# A minibinder on the sheet of lactoylglutathione lyase

The starting design is an 83-residue minibinder that lays its first strand alongside a strand of its target, lactoylglutathione lyase, and rests its later strands and a loop against the target's sheet. All structures here are generated by a model, and all effects on binding are predicted from them rather than measured.

Target: MINKIHKIGIVTDNIEDAVDFYTQKLGLKVTERFSNEGDEDYVFLDAGGIILELMPQRTMGVAPGVHHISFKVDNLGIATQRLREQGVSITKEPIDVGGDTGISLSFFEGPNNLNLQLYSREERTT

Starting design: ETRNRTIRVEATPLDDDPDDDDAEQLLTITVTDDDTGEVLSTTEVIVTKRDANAYIPLPESESDAVQEVVYDEDEDRFKVVPF

Modelled complex:
């Protein structure tokens, strides 16, 4: 069911200090940035094929730390239903993001109330 | 190579009562490439402060980043956060 870890989201109280740490001390590369106009950046780094997403505390409004872990699956609906049948708490039902992206997401709660996500992308045919 | 993008959320009231959390607002969400100034996408959605559940995929994102629209009561604005 789970193919790999897709992404780990980390809330930090200082985005640029965190970026300096991951790039200069760990040698990771920044791949993407974006922001709400006037706000601090969200920063994405490549960690051996896994995405680290740095998220600004001021925008997120939550305590710094690991915010969520995203797991890639082949079929989001099937994977979410299997978790539900096993008694896992589904905190956000499957959402097809739309816009012809093929991206679907759902959230579930792990041990100790960990915020976990299922992610899938339907590949586009050419 | 780093791709920088800025998201602008502009709200246009559709109802006359600005304090009503159930009043409909038209959000115009624009994603701009910071390097070129090109508008990469424009999305229009109707939300309320009470029910702002709209999801905006980041155009051409290598991370398949998706943003959720939320209302920030302290700043009195709609904004996007990672989903």

The backbones of binder R3, R5 and I7 pair with the target from T31 to E37. Binder Y55 and P57 cover target I95 and V97, and the following loop lies over target E32 and F44. At the binder's tail, P82 meets target Y42, while F83 reaches target L105 and F107. Each design is compared with the template, the best design up to that point.

## The paired strand, the tail and their surroundings

Changing R to L at position 3 is favored by the calculation. The backbone still pairs with target T31 and R33, and leucine adds packing against target E32. A neutral side chain may suit this spot beside the positive R33 of the target better than arginine does. This design becomes the template.

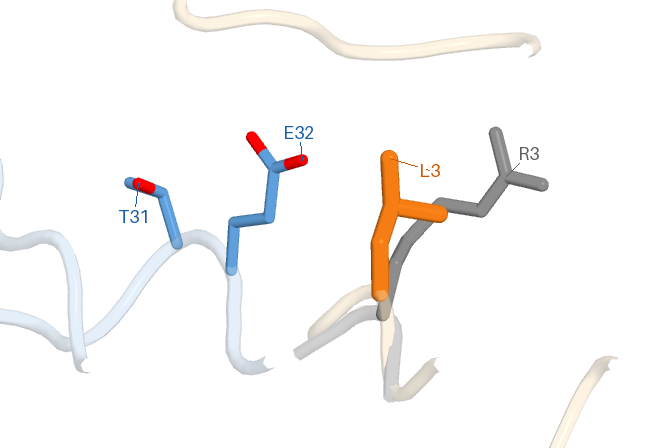
R to L at position 3, with the old side chain gray, the new one orange, and target T31 and E32 blue. Here and below, any dashes link polar atoms that lie close in one sampled model; the discussion ignores those that don't recur across predictions.

With P to I at position 82, the design is far more likely to bind, by the model. Isoleucine keeps contact with target F34 and Y42, gives up F44 and E53, and forms a backbone hydrogen bond to Y42. Proline lacks an amide hydrogen and restricts the backbone, so a strand-friendly hydrophobic residue plausibly fits better. Binder E75 also gains a salt bridge to target R58. The change is carried forward.

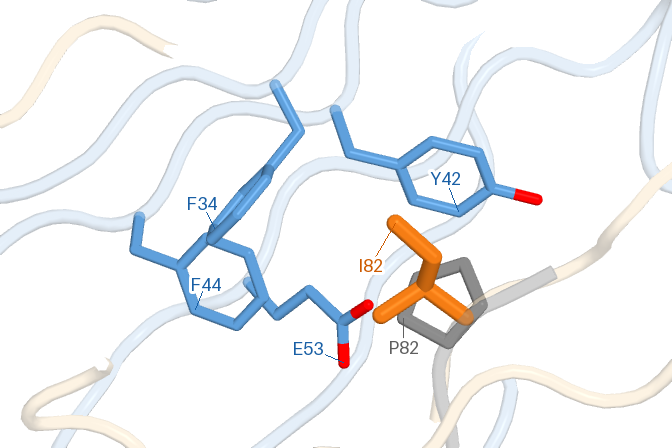
P to I at position 82, with target F34, Y42, F44 and E53.

S to D at position 63 is expected to hurt. Serine's side chain hydrogen-bonds to target E32, whereas aspartate puts a negative charge beside it. Repulsion probably outweighs a new hydrogen bond to target T31.

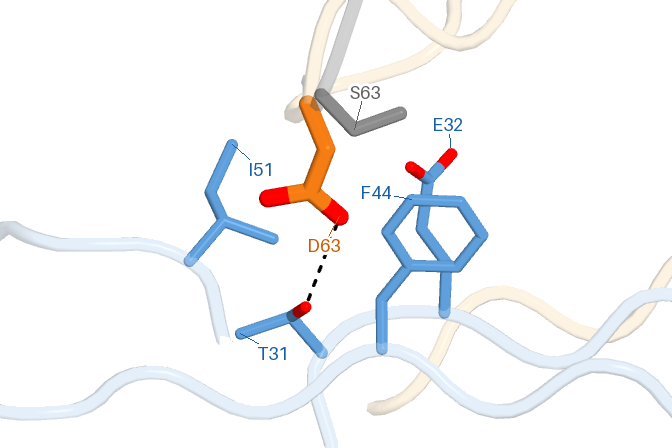
S to D at position 63, among target T31, E32, F44 and I51.

F to I at position 83 leaves the prediction about level. Contact with target L105 goes, but packing on F107 and backbone hydrogen bonds to target K7 and Q117 remain. The ring appears dispensable, though the template retains it.

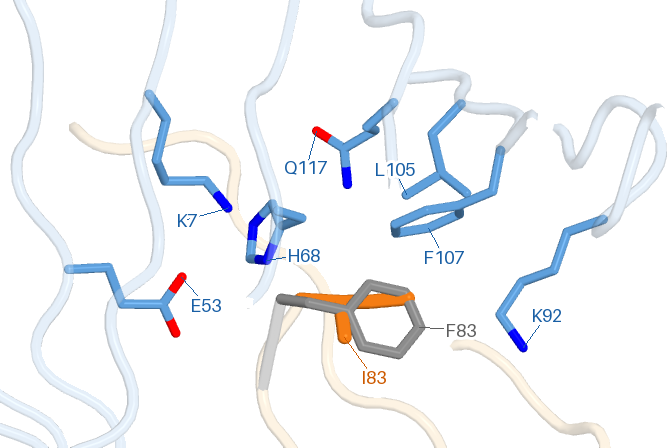
F to I at position 83, with target K7, E53, H68, K92, L105, F107 and Q117.

A design combining T to V at position 2, L to R at position 3 and R to I at position 5 is disfavored by the calculation. Strand pairing survives, but valine lacks the hydroxyl that bonds to the backbone of target V30, and positions 2 and 3 both lose contact with target E32. Undoing the earlier leucine change may contribute, although the effects cannot be separated.

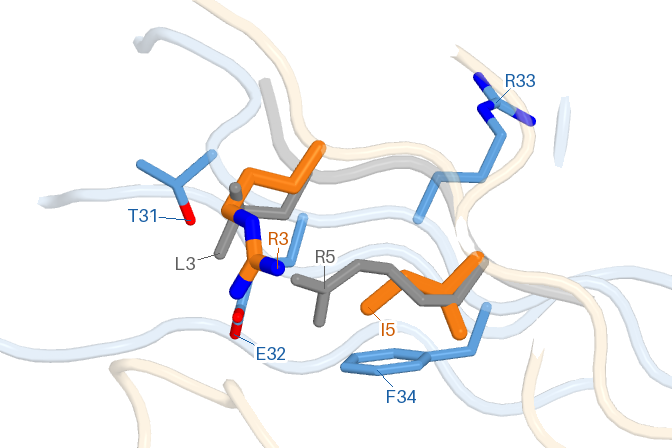
R to I at position 5 and L to R at position 3, beside target T31, E32, R33 and F34.

Y to F at position 55 makes no clear difference to the model. The hydrogen bond to target K92 gives way to packing, and the ring stays on target I95, suggesting that the hydroxyl adds little.

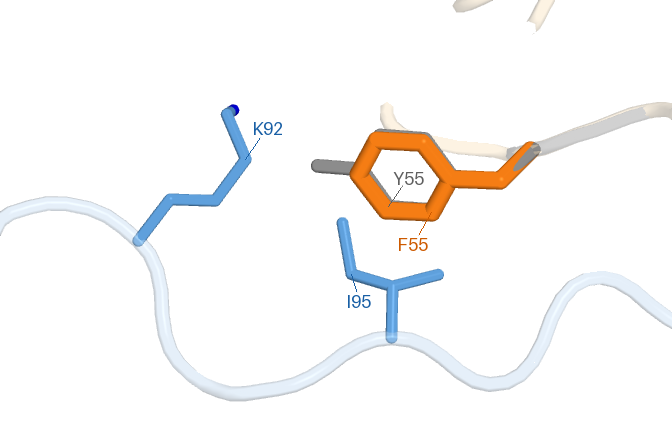
Y to F at position 55, with target K92 and I95.

After R to N at position 5, the model finds binding less likely. Both residues pair with target R33 and S35 and touch F34, so the local contacts do not explain the result. Asparagine's low preference for strands may matter, and binder T2 loses its contact with target E32.

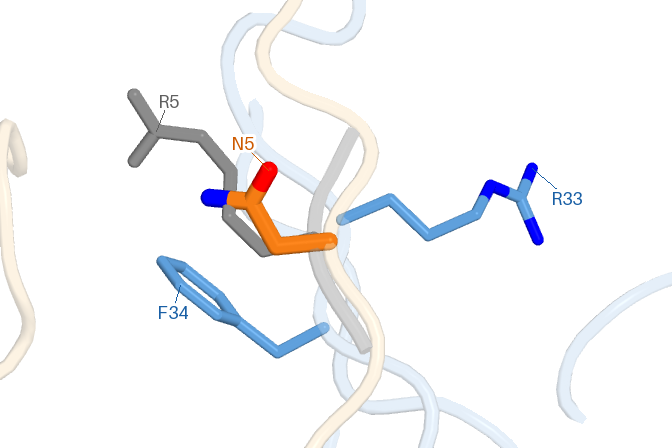
R to N at position 5, beside target R33 and F34.

E to R at position 1 is neutral in the calculation. Either residue only grazes target T31, which probably explains why reversing the charge matters so little.

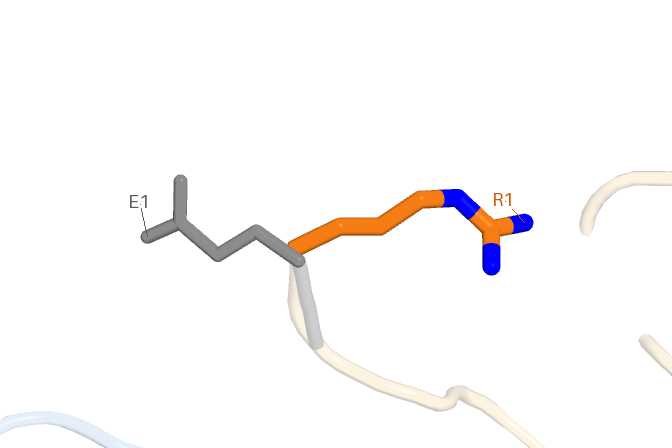
E to R at position 1, with no target residue near enough to show.

R to V at position 5 is expected neither to help nor to hurt. Valine preserves the backbone pairing and the contact with target F34. Unlike asparagine it is well suited to strands, and its tolerance suggests that arginine's charge is unnecessary.

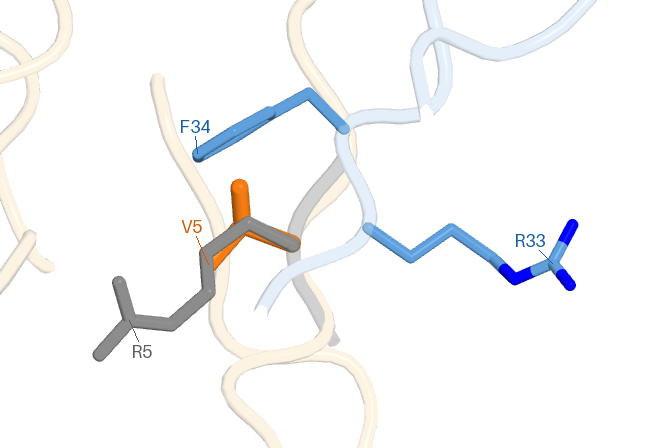
R to V at position 5, beside target R33 and F34.

## Around target E32, F34 and I95

Together, R to F at position 5, L to I at position 58 and F to I at position 83 are favored by the calculation. The new ring at position 5 lies against target E32 as well as F34. Binder I58 keeps leucine's contact with target F34, and binder I83 here touches both L105 and F107 of the target. The ring's broader packing is a plausible source of the gain, but no design isolates it. All three changes enter the template.

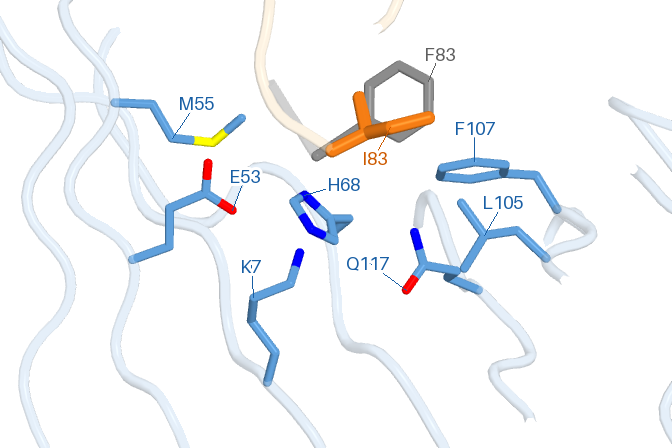
F to I at position 83, with target K7, E53, M55, H68, L105, F107 and Q117.

E to G at position 60 leaves predicted binding much as it was. This loop position lies at the fringe of target E32, with or without a side chain.

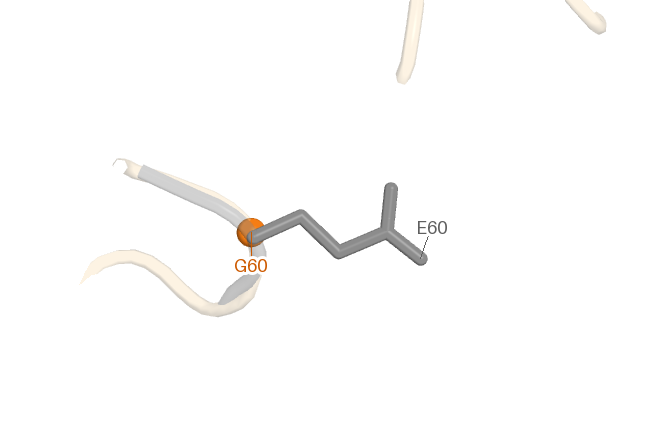
E to G at position 60, with no target residue close enough to draw.

Changing L to I at position 3 makes the design less likely to bind, by the model. The backbone pairing holds, but packing on target E32 disappears, as do the hydrogen bonds to E32 from binder S61 and E62. Isoleucine branches next to the backbone, and that shape may disturb the meeting of strand and loop.

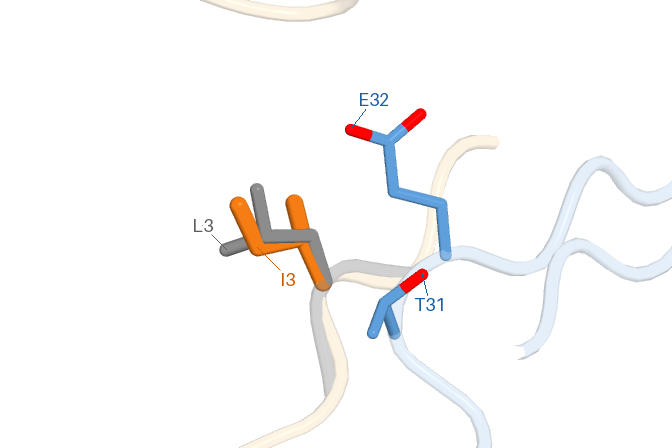
L to I at position 3, beside target T31 and E32.

The combination of F to G at position 5, Y to N at position 55 and P to V at position 57 is strongly disfavored by the calculation. Glycine leaves no side chain to cover target E32 and F34, and may loosen the strand. Asparagine still touches target I95 and adds a hydrogen bond to K92, while valine trades target V97, G98 and T101 for I103. Lost packing is a likely cause, though no single change can be blamed.

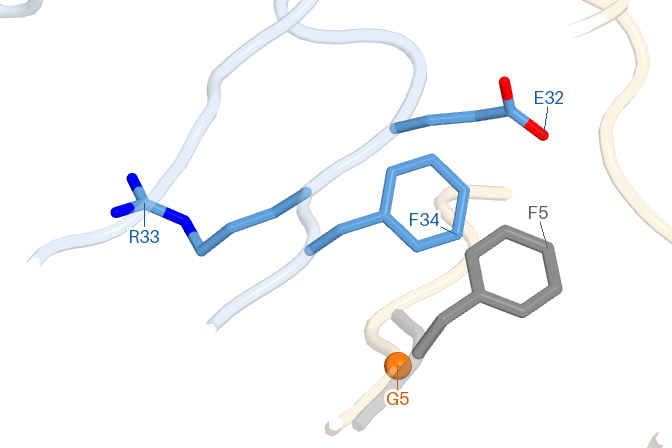
F to G at position 5, with target E32, R33 and F34.

F to Y at position 5 is expected to hurt. Tyrosine touches the same target residues, E32 and F34, so the contacts offer no explanation. One possibility is the cost of partly shielding its hydroxyl from water.

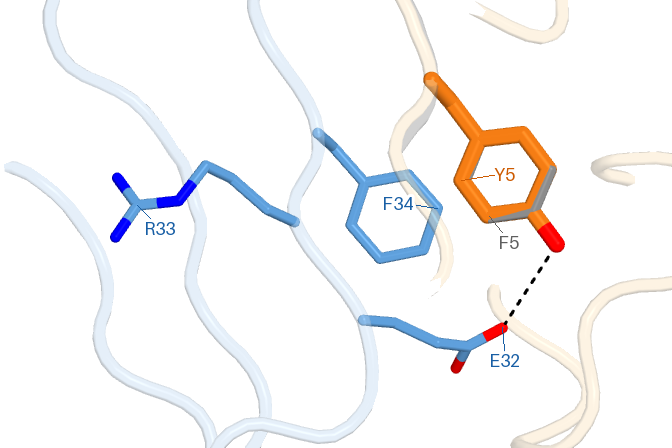
F to Y at position 5, with target E32, R33 and F34.

For Y to E at position 55, the calculation is unfavorable. Glutamate gains a salt bridge to target K92 and still reaches I95. Since phenylalanine is tolerated here, a ring against that hydrophobic side chain seems worth more than the charge pair.

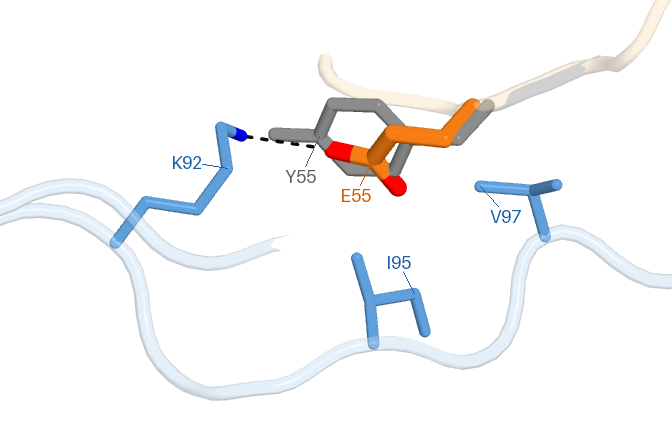
Y to E at position 55, with target K92, I95 and V97.

S to L at position 63 lowers the modelled likelihood of binding. Leucine keeps the packing on target F44 and I51, but can only lean on target E32 where serine hydrogen-bonds to it. Together with the aspartate result, this suggests a preference for a small hydrogen-bond donor.

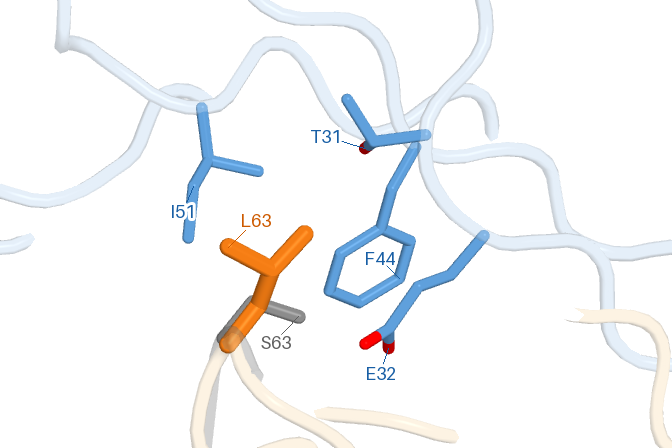
S to L at position 63, among target T31, E32, F44 and I51.

With L to Q at position 3, the design is about as likely to bind as the template, by the model. Glutamine keeps the strand pairing without packing on target E32, so that contact alone cannot explain leucine's advantage over arginine and isoleucine. Leucine and glutamine are both neutral and unbranched next to the backbone, which may matter more.

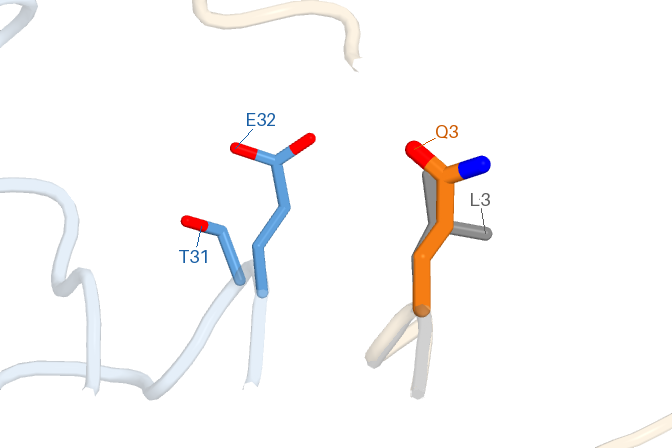
L to Q at position 3, beside target T31 and E32.

E to R at position 60 is neither favored nor disfavored by the calculation. Arginine only brushes target E32 and forms no salt bridge, consistent with a position that contributes little.

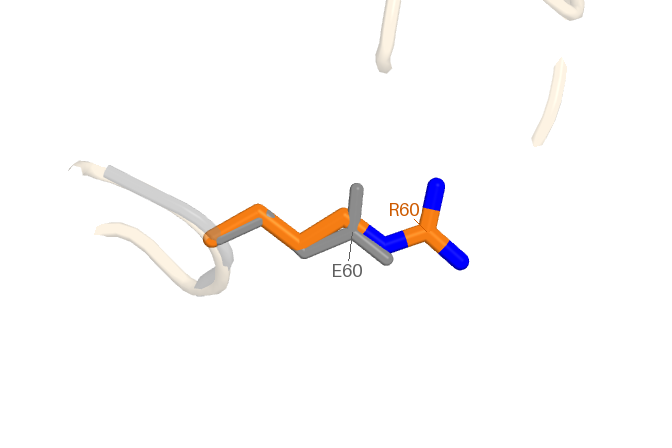
E to R at position 60, with no target residue near enough to show.

## The interface as a whole

The best design carries L3, F5, I58, I82 and I83. By the model, it is far more likely to bind than the starting design, and its interface is predicted with confidence.

Final design: ETLNFTIRVEATPLDDDPDDDDAEQLLTITVTDDDTGEVLSTTEVIVTKRDANAYIPIPESESDAVQEVVYDEDEDRFKVVII

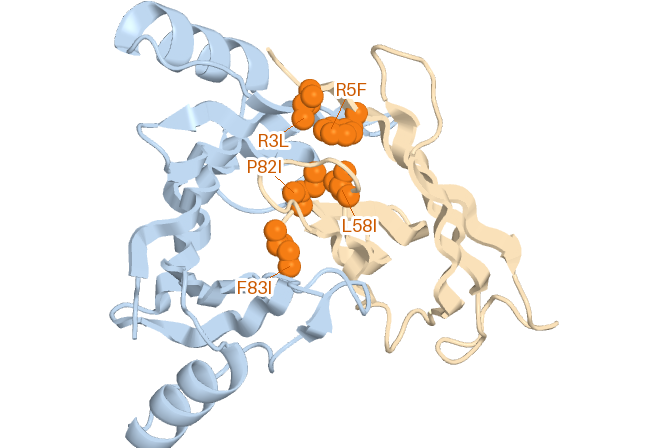
The final complex, with the target pale blue, the binder pale orange and the side chains that differ from the start as orange spheres.

The predictions favor a binder that pairs its first strand with target T31 to E37 and surrounds target F34 with hydrophobic side chains. The clearest gain comes from isoleucine in place of proline at binder position 82, against target F34 and Y42. Position 3 does best with leucine or glutamine. Phenylalanine at position 5 is favored in company with isoleucines at 58 and 83, while position 83 by itself accepts either phenylalanine or isoleucine. Position 55 prefers an aromatic ring over target I95, and position 63 a serine beside target E32. Positions 1 and 60 tolerate charge reversal. The salt bridges from binder D64, E68 and R77 to target R121, K92 and D39 appear in both starting and final models, but their value is untested.

The calculations argue against arginine or isoleucine at position 3, asparagine or tyrosine at 5, glutamate at 55, and aspartate or leucine at 63. They argue most strongly against replacing the rings at positions 5, 55 and 57 together with glycine, asparagine and valine.